User: The target is a DUF2147 domain-containing protein from a Chitinophagales bacterium.

Target sequence: MRRLLVIVFLTFYLMAAKAQTYSDAVTGVWISGEGDGKIEVYKTGNKYFGKITWLKEPDDPDTGKPKLDDENPNDDLQNKPVLGLVVLKNFVFADGFWQEGSIYDPANGRTYDCEMWLDGNNYLKIRGYWGFVYRTETWTRSR

Starting minibinder: QFFLFDFEMYEEFVSEIGELAQKPKDPDMFEEFKKAFEKLLEKYGAEVDYEGFMKYYKEVLKEQ

Folding the sequences together gives this model.
Amino acid sequence: MRRLLVIVFLTFYLMAAKAQTYSDAVTGVWISGEGDGKIEVYKTGNKYFGKITWLKEPDDPDTGKPKLDDENPNDDLQNKPVLGLVVLKNFVFADGFWQEGSIYDPANGRTYDCEMWLDGNNYLKIRGYWGFVYRTETWTRSR
Amino acid sequence: QFFLFDFEMYEEFVSEIGELAQKPKDPDMFEEFKKAFEKLLEKYGAEVDYEGFMKYYKEVLKEQ
């Protein structure tokens, strides 16, 4: 009975340790679906976030200055650069994928409920929702 | 414009489907609604949570 309990306990510990390691597999730098930007996914506490670290076209063609988050519904944030903006927020890893998070699109100032999962180490599936409608994109690992 | 998550046509989809979904006439109009909805889904490469859609559609019919 003691030997069985130790085996069950050790098996449960090893499965928990493996699950924690896999939860960090989403971290890294990802190329957006259109290749227009790179997003660095990182963990803070028990949650995952993503910030824009590179833009194919970093400057506004009309002004010649860096693109701003000027569609943001909060007027106080509209003068912040798009480069460095945190656009993936508050994902939690559960049931084998990253869920309960959101994605913000600076092009239109909209935030969508969002889920993410990996298809191998190099492909990140990003699913955004508006009510019962959803769309899935594939981002490719850069690092 | 930069689009981080390719939803740039989403506003047209929201407007077209939102108005259709708010004003269904009766069950006999369901096929026209479904047809218009499927066309917009195909145009924008969008998919539907079937359970969520059926729940919403039943609530709209109930309001009639």

Expert: All structures and binding effects discussed here are model predictions, not experimental findings.

User: True or false: Phe2Val, in a binder loop, would cost some binding.

Expert: The starting design has no reliable pose, so its residues have no assignable contacts. False; predicted binding is retained. The variant is no easier to place, and the starting design remains the template.

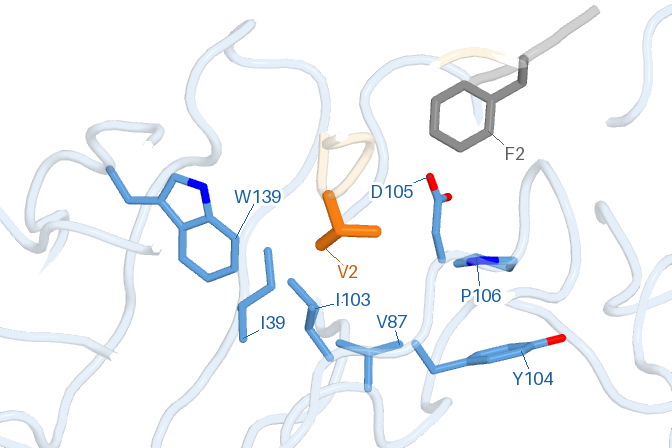
Phe2Val near target Ile103 and Asp105, with the old side chain gray, the new one orange and target residues blue. Here and below, any dashes link polar atoms that lie close in one sampled model; the text counts only contacts that most of the models share.

User: How would you rate Phe3Tyr with Asp49Phe, both in loops?

Expert: Harmful, most likely. Neither design docks convincingly, so contacts cannot explain the drop.

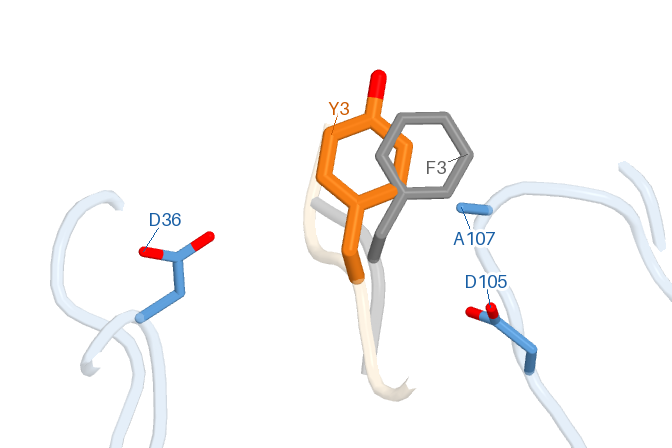
Phe3Tyr with target Asp36, Asp105 and Ala107.

User: Does the loop pair Leu4Tyr and Glu47Asp undermine the template?

Expert: No, it is predicted to keep pace, still without a dependable pose.

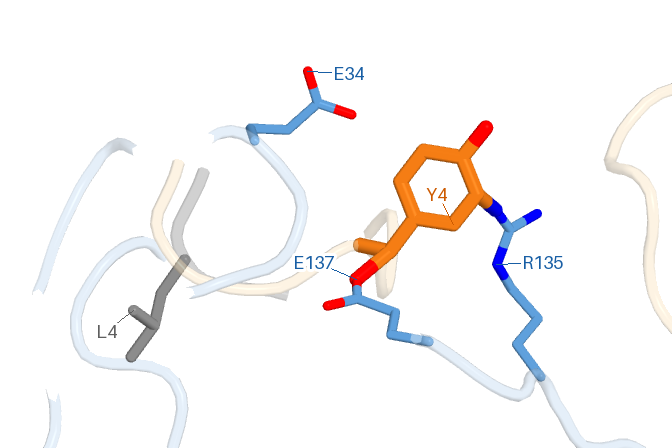
Leu4Tyr with target Glu34, Arg135 and Glu137.

User: Is Phe5Thr, in the opening loop, a downgrade?

Expert: No, essentially a lateral move in the predictions. With the placement uncertain, this says little about the ring's value.

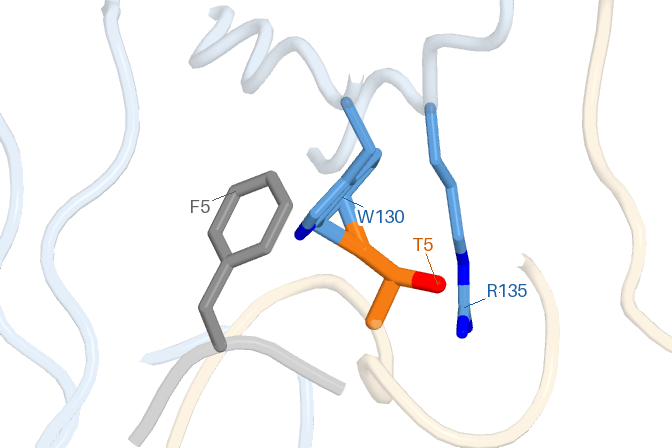
Phe5Thr with target Trp130 and Arg135.

User: After the loop mutations Asp6Glu and Glu47Leu, how well does it bind?

Expert: Probably less well than before. There is no trustworthy interface to show which mutation matters.

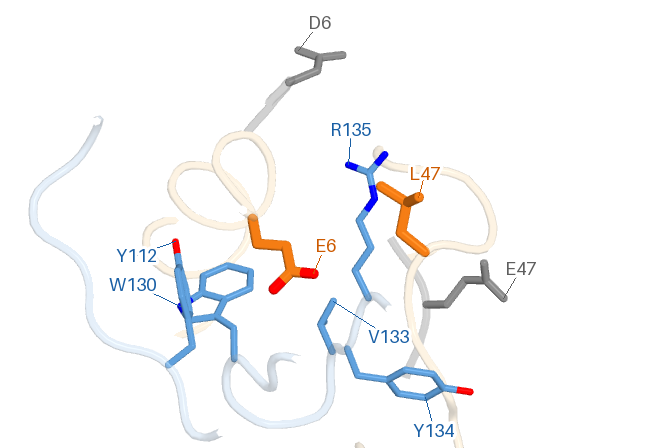
Glu47Leu and Asp6Glu with target Tyr112, Trp130 and Tyr134.

User: Suppose Phe3Tyr were present alone. Would the binder be poorer?

Expert: No, it is expected to be about as good, and remains unplaced. That casts suspicion on Asp49Phe in the earlier pair.

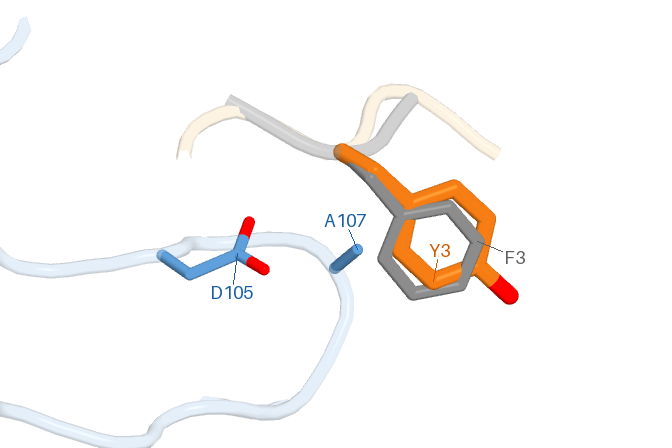
Phe3Tyr with target Asp105 and Ala107.

User: True or false: Glu47Ala with Asp49Phe, removing two loop charges, would cost binding.

Expert: True, predicted binding falls, again without a clear pose. Both variants containing Asp49Phe fare worse, though it is never tried alone.

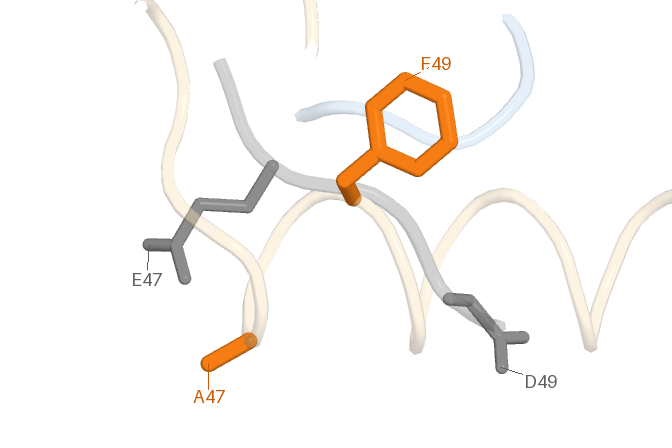
Glu47Ala and Asp49Phe, with no target residue near enough to draw.

User: Rate the loop pair Phe2Leu and Val48Lys.

Expert: Neutral, most likely. The pose stays unresolved and the template unchanged.

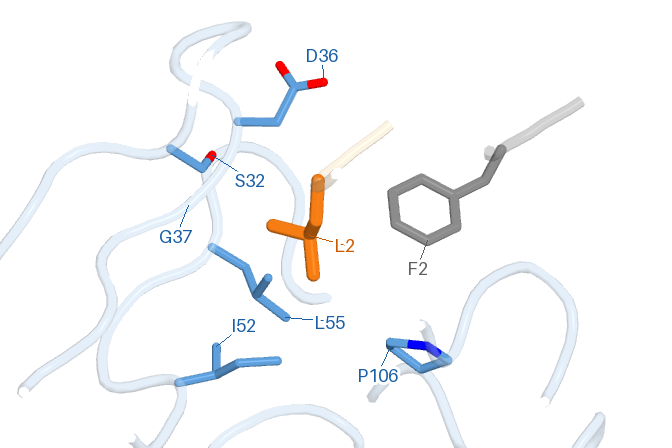
Phe2Leu with target Asp36, Leu55 and Pro106.

User: Does Phe7Asp, in the first helix and with no known contacts to lose, undermine the template?

Expert: No, it improves predicted binding greatly. The binder now has a credible pose, with Asp7 forming a salt bridge to target Arg110. A carboxylate complements arginine's positive charge, and this pairing plausibly helps fix the binder's orientation. This variant becomes the template.

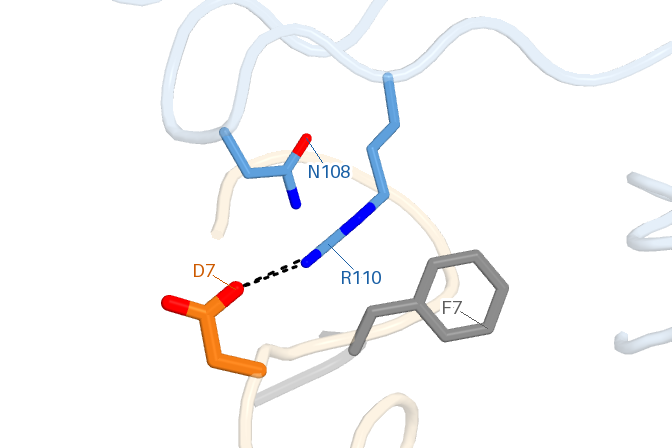
Phe7Asp with target Asn108 and Arg110.

User: Met9, in the same helix, packs against target Arg135. Is Met9Gln a downgrade?

Expert: Yes, a large predicted downgrade. Gln9 hydrogen-bonds to Arg135 and binder Leu41 reaches target Val133, but binder Phe5 loses target Tyr134, binder Ile17 loses target Phe132, and binder Tyr44 loses its backbone hydrogen bond to Arg135. Methionine's nonpolar bulk probably supports the surrounding packing in a way that one polar bond cannot replace.

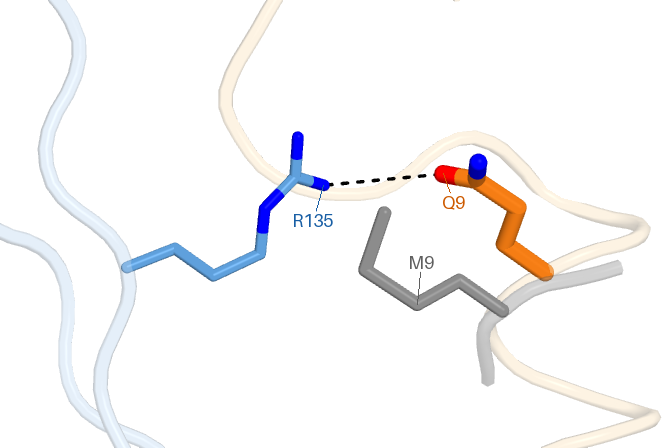
Met9Gln with target Arg135.

User: Phe3 sits against target Ile39, Val87, Ile103, Tyr104, Asp105 and Trp139, with a backbone hydrogen bond to Asp105. Phe5 lies against target Tyr112, Trp130, Tyr134 and Arg135, with a backbone bond to Asn108. How well does it bind after Phe3Asn and Phe5Tyr?

Expert: Probably far less well. Asn3 leaves the hydrophobic pocket for target Glu34 and a backbone bond to Glu137, while Tyr5 touches only target Arg110, Tyr112 and Trp130. Binder Phe2 shifts onto target Ile39, Val87 and Ile103, suggesting that the loop rearranges to fill a pocket unsuited to asparagine. The two mutations' effects cannot be separated.

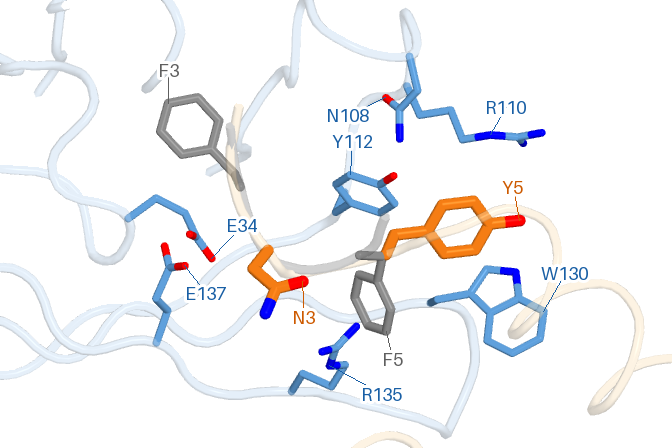
Phe3Asn and Phe5Tyr with target Glu34, Tyr112, Trp130 and Glu137.

User: Phe2 contacts target Asp36, Leu55, Pro106 and Ala107, with a backbone bond to Asp105. Tyr10, in the first helix, rests on target Arg110 and Trp130. Would Phe2Leu with Tyr10Leu make a poorer binder?

Expert: No, a much better one in the predictions, and the new template. Leu2 keeps just Pro106 and the backbone bond, Leu10 keeps both partners, and binder Phe5 gains target Gly128 and Tyr129. The smaller side chains may let Phe5 settle closer to that strand, though neither mutation can be credited alone.

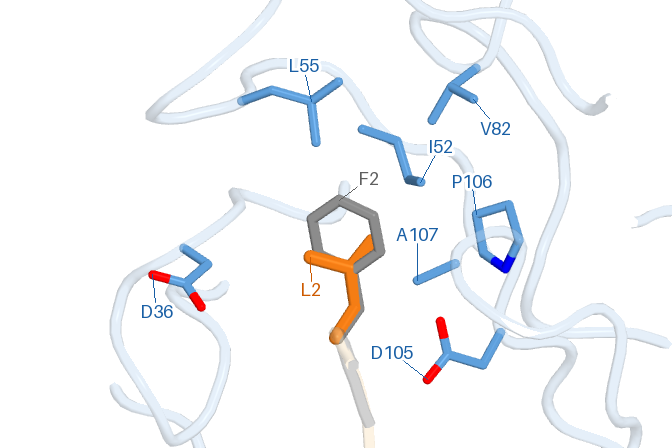
Phe2Leu with target Asp36, Leu55, Asp105 and Pro106.

User: Loop residue Val48 only grazes target Phe132 and Tyr134. True or false: Val48Phe would cost binding.

Expert: True, predicted binding drops. Phe48 packs against target Phe132 and Val133, but binder Ile17 loses target Trp130 and Phe132, and binder Phe37 also loses Phe132. The ring seems to displace contacts that the helices already supply.

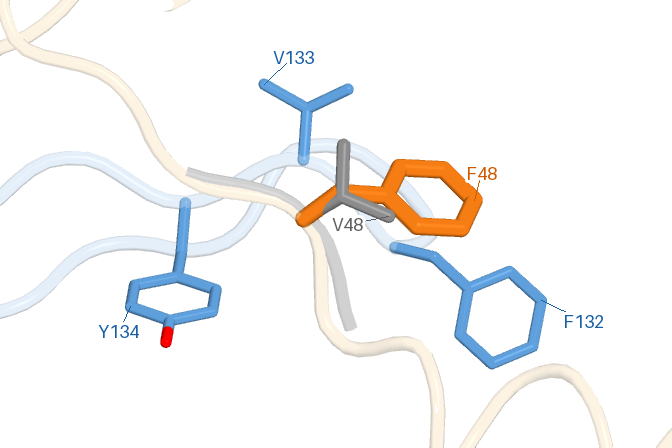
Val48Phe with target Phe132, Val133 and Tyr134.

User: Glu47 lies against target Tyr134 and bonds to it backbone to backbone. Phe53, in the third helix, touches target Phe132. Rate Glu47Met with Phe53Tyr.

Expert: Harmful, most likely. Met47 and Tyr53 keep all those contacts, so the interface offers no obvious explanation.

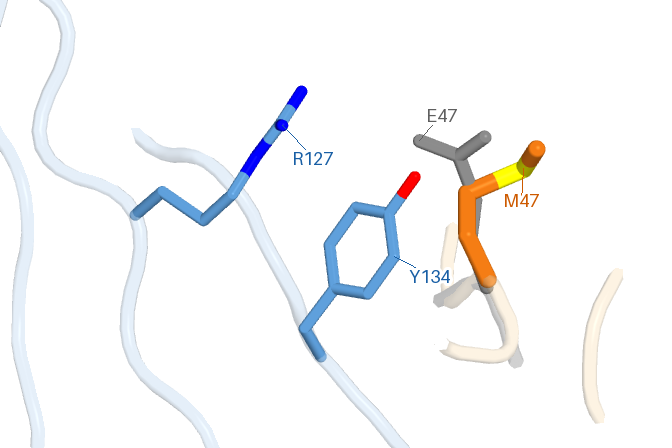
Glu47Met with target Arg127 and Tyr134.

User: Does Phe53Tyr alone, at that contact with target Phe132, undermine the template?

Expert: Yes, it weakens predicted binding. Tyr53 still meets Phe132, but binder Phe37 loses target Val133. The hydroxyl may disturb a nonpolar cluster, and this mutation could account for the previous result without Glu47Met.

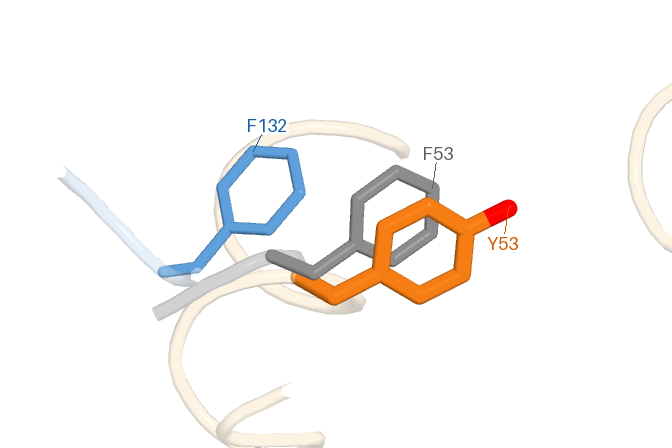
Phe53Tyr with target Phe132.

User: With Phe3 in its hydrophobic pocket and Phe53 against target Phe132, is Phe3Lys with Phe53Glu a downgrade?

Expert: Yes, a large one in the predictions. Lys3 only brushes target Asp105, Arg135 and Glu137, while Glu53 stays against Phe132. Binder Leu2 moves onto target Ile39, Val87 and Trp139, and binder Leu4 loses target Gly128 and its backbone bond to Glu137. As with Asn3, a neighbor takes over the pocket, apparently pulling the loop out of register. Charge is probably unwelcome at both sites, but their shares are unknown.

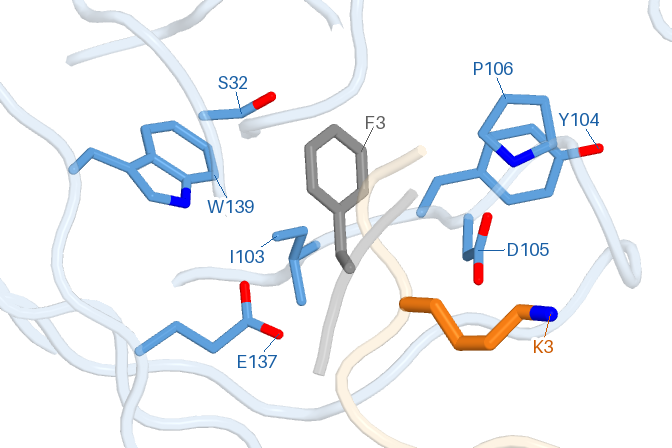
Phe3Lys with target Ile103, Asp105, Glu137 and Trp139.

User: Leu2 touches target Pro106 and has a backbone bond to Asp105. Leu4 contacts target Ile103, Gly128, Arg135 and Glu137, with backbone bonds to the last two. How well does it bind after Leu2Asn and Leu4Phe?

Expert: Probably better than before, and this becomes the template. Asn2 hydrogen-bonds to Asp105, while Phe4 keeps leucine's contacts and adds target Ile126 and Arg127, although binder Phe3 gives up target Ile39 and Tyr104. The ring plausibly covers the strands more fully, and an amide suits the acidic Asp105, but either or both could supply the gain.

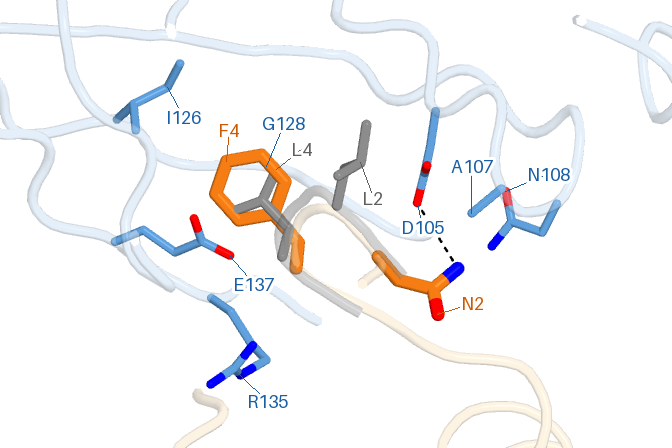
Leu4Phe and Leu2Asn with target Asp105, Ile126, Gly128 and Arg135.

User: Val14, in the first helix, touches target Trp130, and loop residue Ala46 touches target Arg135. Suppose Val14Leu and Ala46Trp were present. Would the binder be poorer?

Expert: Yes, much poorer by prediction. Leu14 keeps Trp130, Trp46 adds target Val133, and binder Val48 gains target Phe132. However, binder Met9 loses Arg135, and binder Ile17 loses Trp130 and Phe132. Extra bulk at one or both positions probably pushes the first helix away.

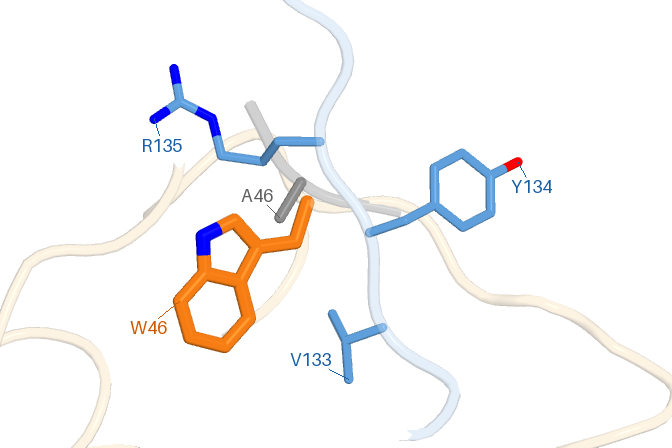
Ala46Trp with target Val133, Tyr134 and Arg135.

User: Phe5 now contacts target Tyr112, Gly128, Tyr129, Trp130, Val133, Tyr134 and Arg135, and Phe53 still meets target Phe132. True or false: Phe5Trp with Phe53Trp would cost binding.

Expert: True, predicted binding falls sharply, and the binder no longer has a reliable pose. Tryptophan may be too large for the enclosed site at position 5, but position 53 has already proved sensitive, so either could be responsible.

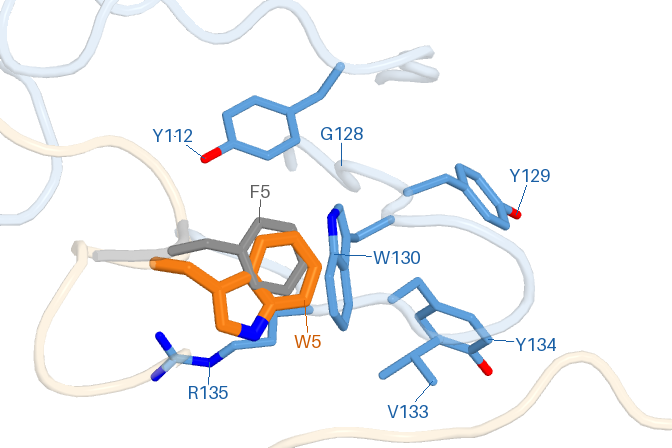
Phe5Trp with target Tyr112, Gly128, Trp130 and Tyr134.

User: Which design is best overall?

Expert: The template carrying Phe2Asn, Leu4Phe, Phe7Asp and Tyr10Leu. It has a confidently modelled interface and is predicted to bind far better than the starting design.

Final sequence: QNFFFDDEMLEEFVSEIGELAQKPKDPDMFEEFKKAFEKLLEKYGAEVDYEGFMKYYKEVLKEQ

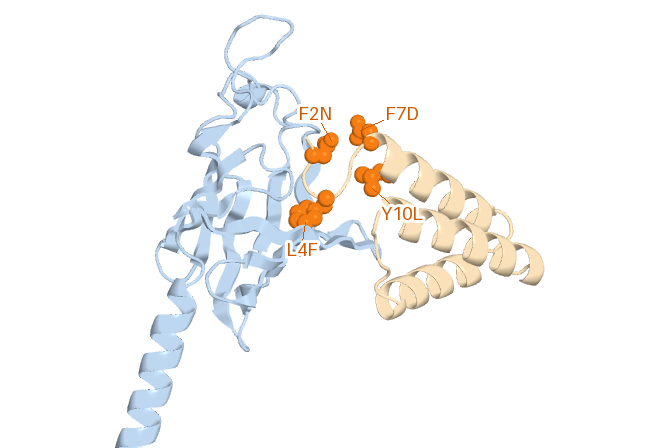
The whole final complex, with the target pale blue, the binder pale orange and the side chains that differ from the start as orange spheres.

User: What does this target want from a binder?

Expert: The predictions favor three phenylalanines in the binder's opening loop: Phe3 against target Ile103 and Trp139, Phe4 across target Ile126 to Gly128, and Phe5 between target Tyr112, Trp130 and Tyr134. Backbone bonds to target Asp105, Arg135 and Glu137 hold this stretch, and position 2 can be polar.

In the first helix, they favor aspartate at position 7 opposite target Arg110, the clearest gain from a single mutation. Nonpolar residues follow, with Met9 against target Arg135 and Leu10, Phe13, Val14 and Ile17 around target Trp130. Binder Phe37, Phe53 and Tyr56 gather around target Phe132, while binder Glu47 and Asp49 pair backbone to backbone with target Tyr134 and Phe132.

They disfavor glutamine at binder position 9, tyrosine at 53 and phenylalanine at 48. Paired mutations also caution against asparagine or lysine at 3, phenylalanine at 49, and added bulk at 5, 14, 46 or 53. A new contact tends not to pay when it displaces the packing around target Trp130 and Phe132.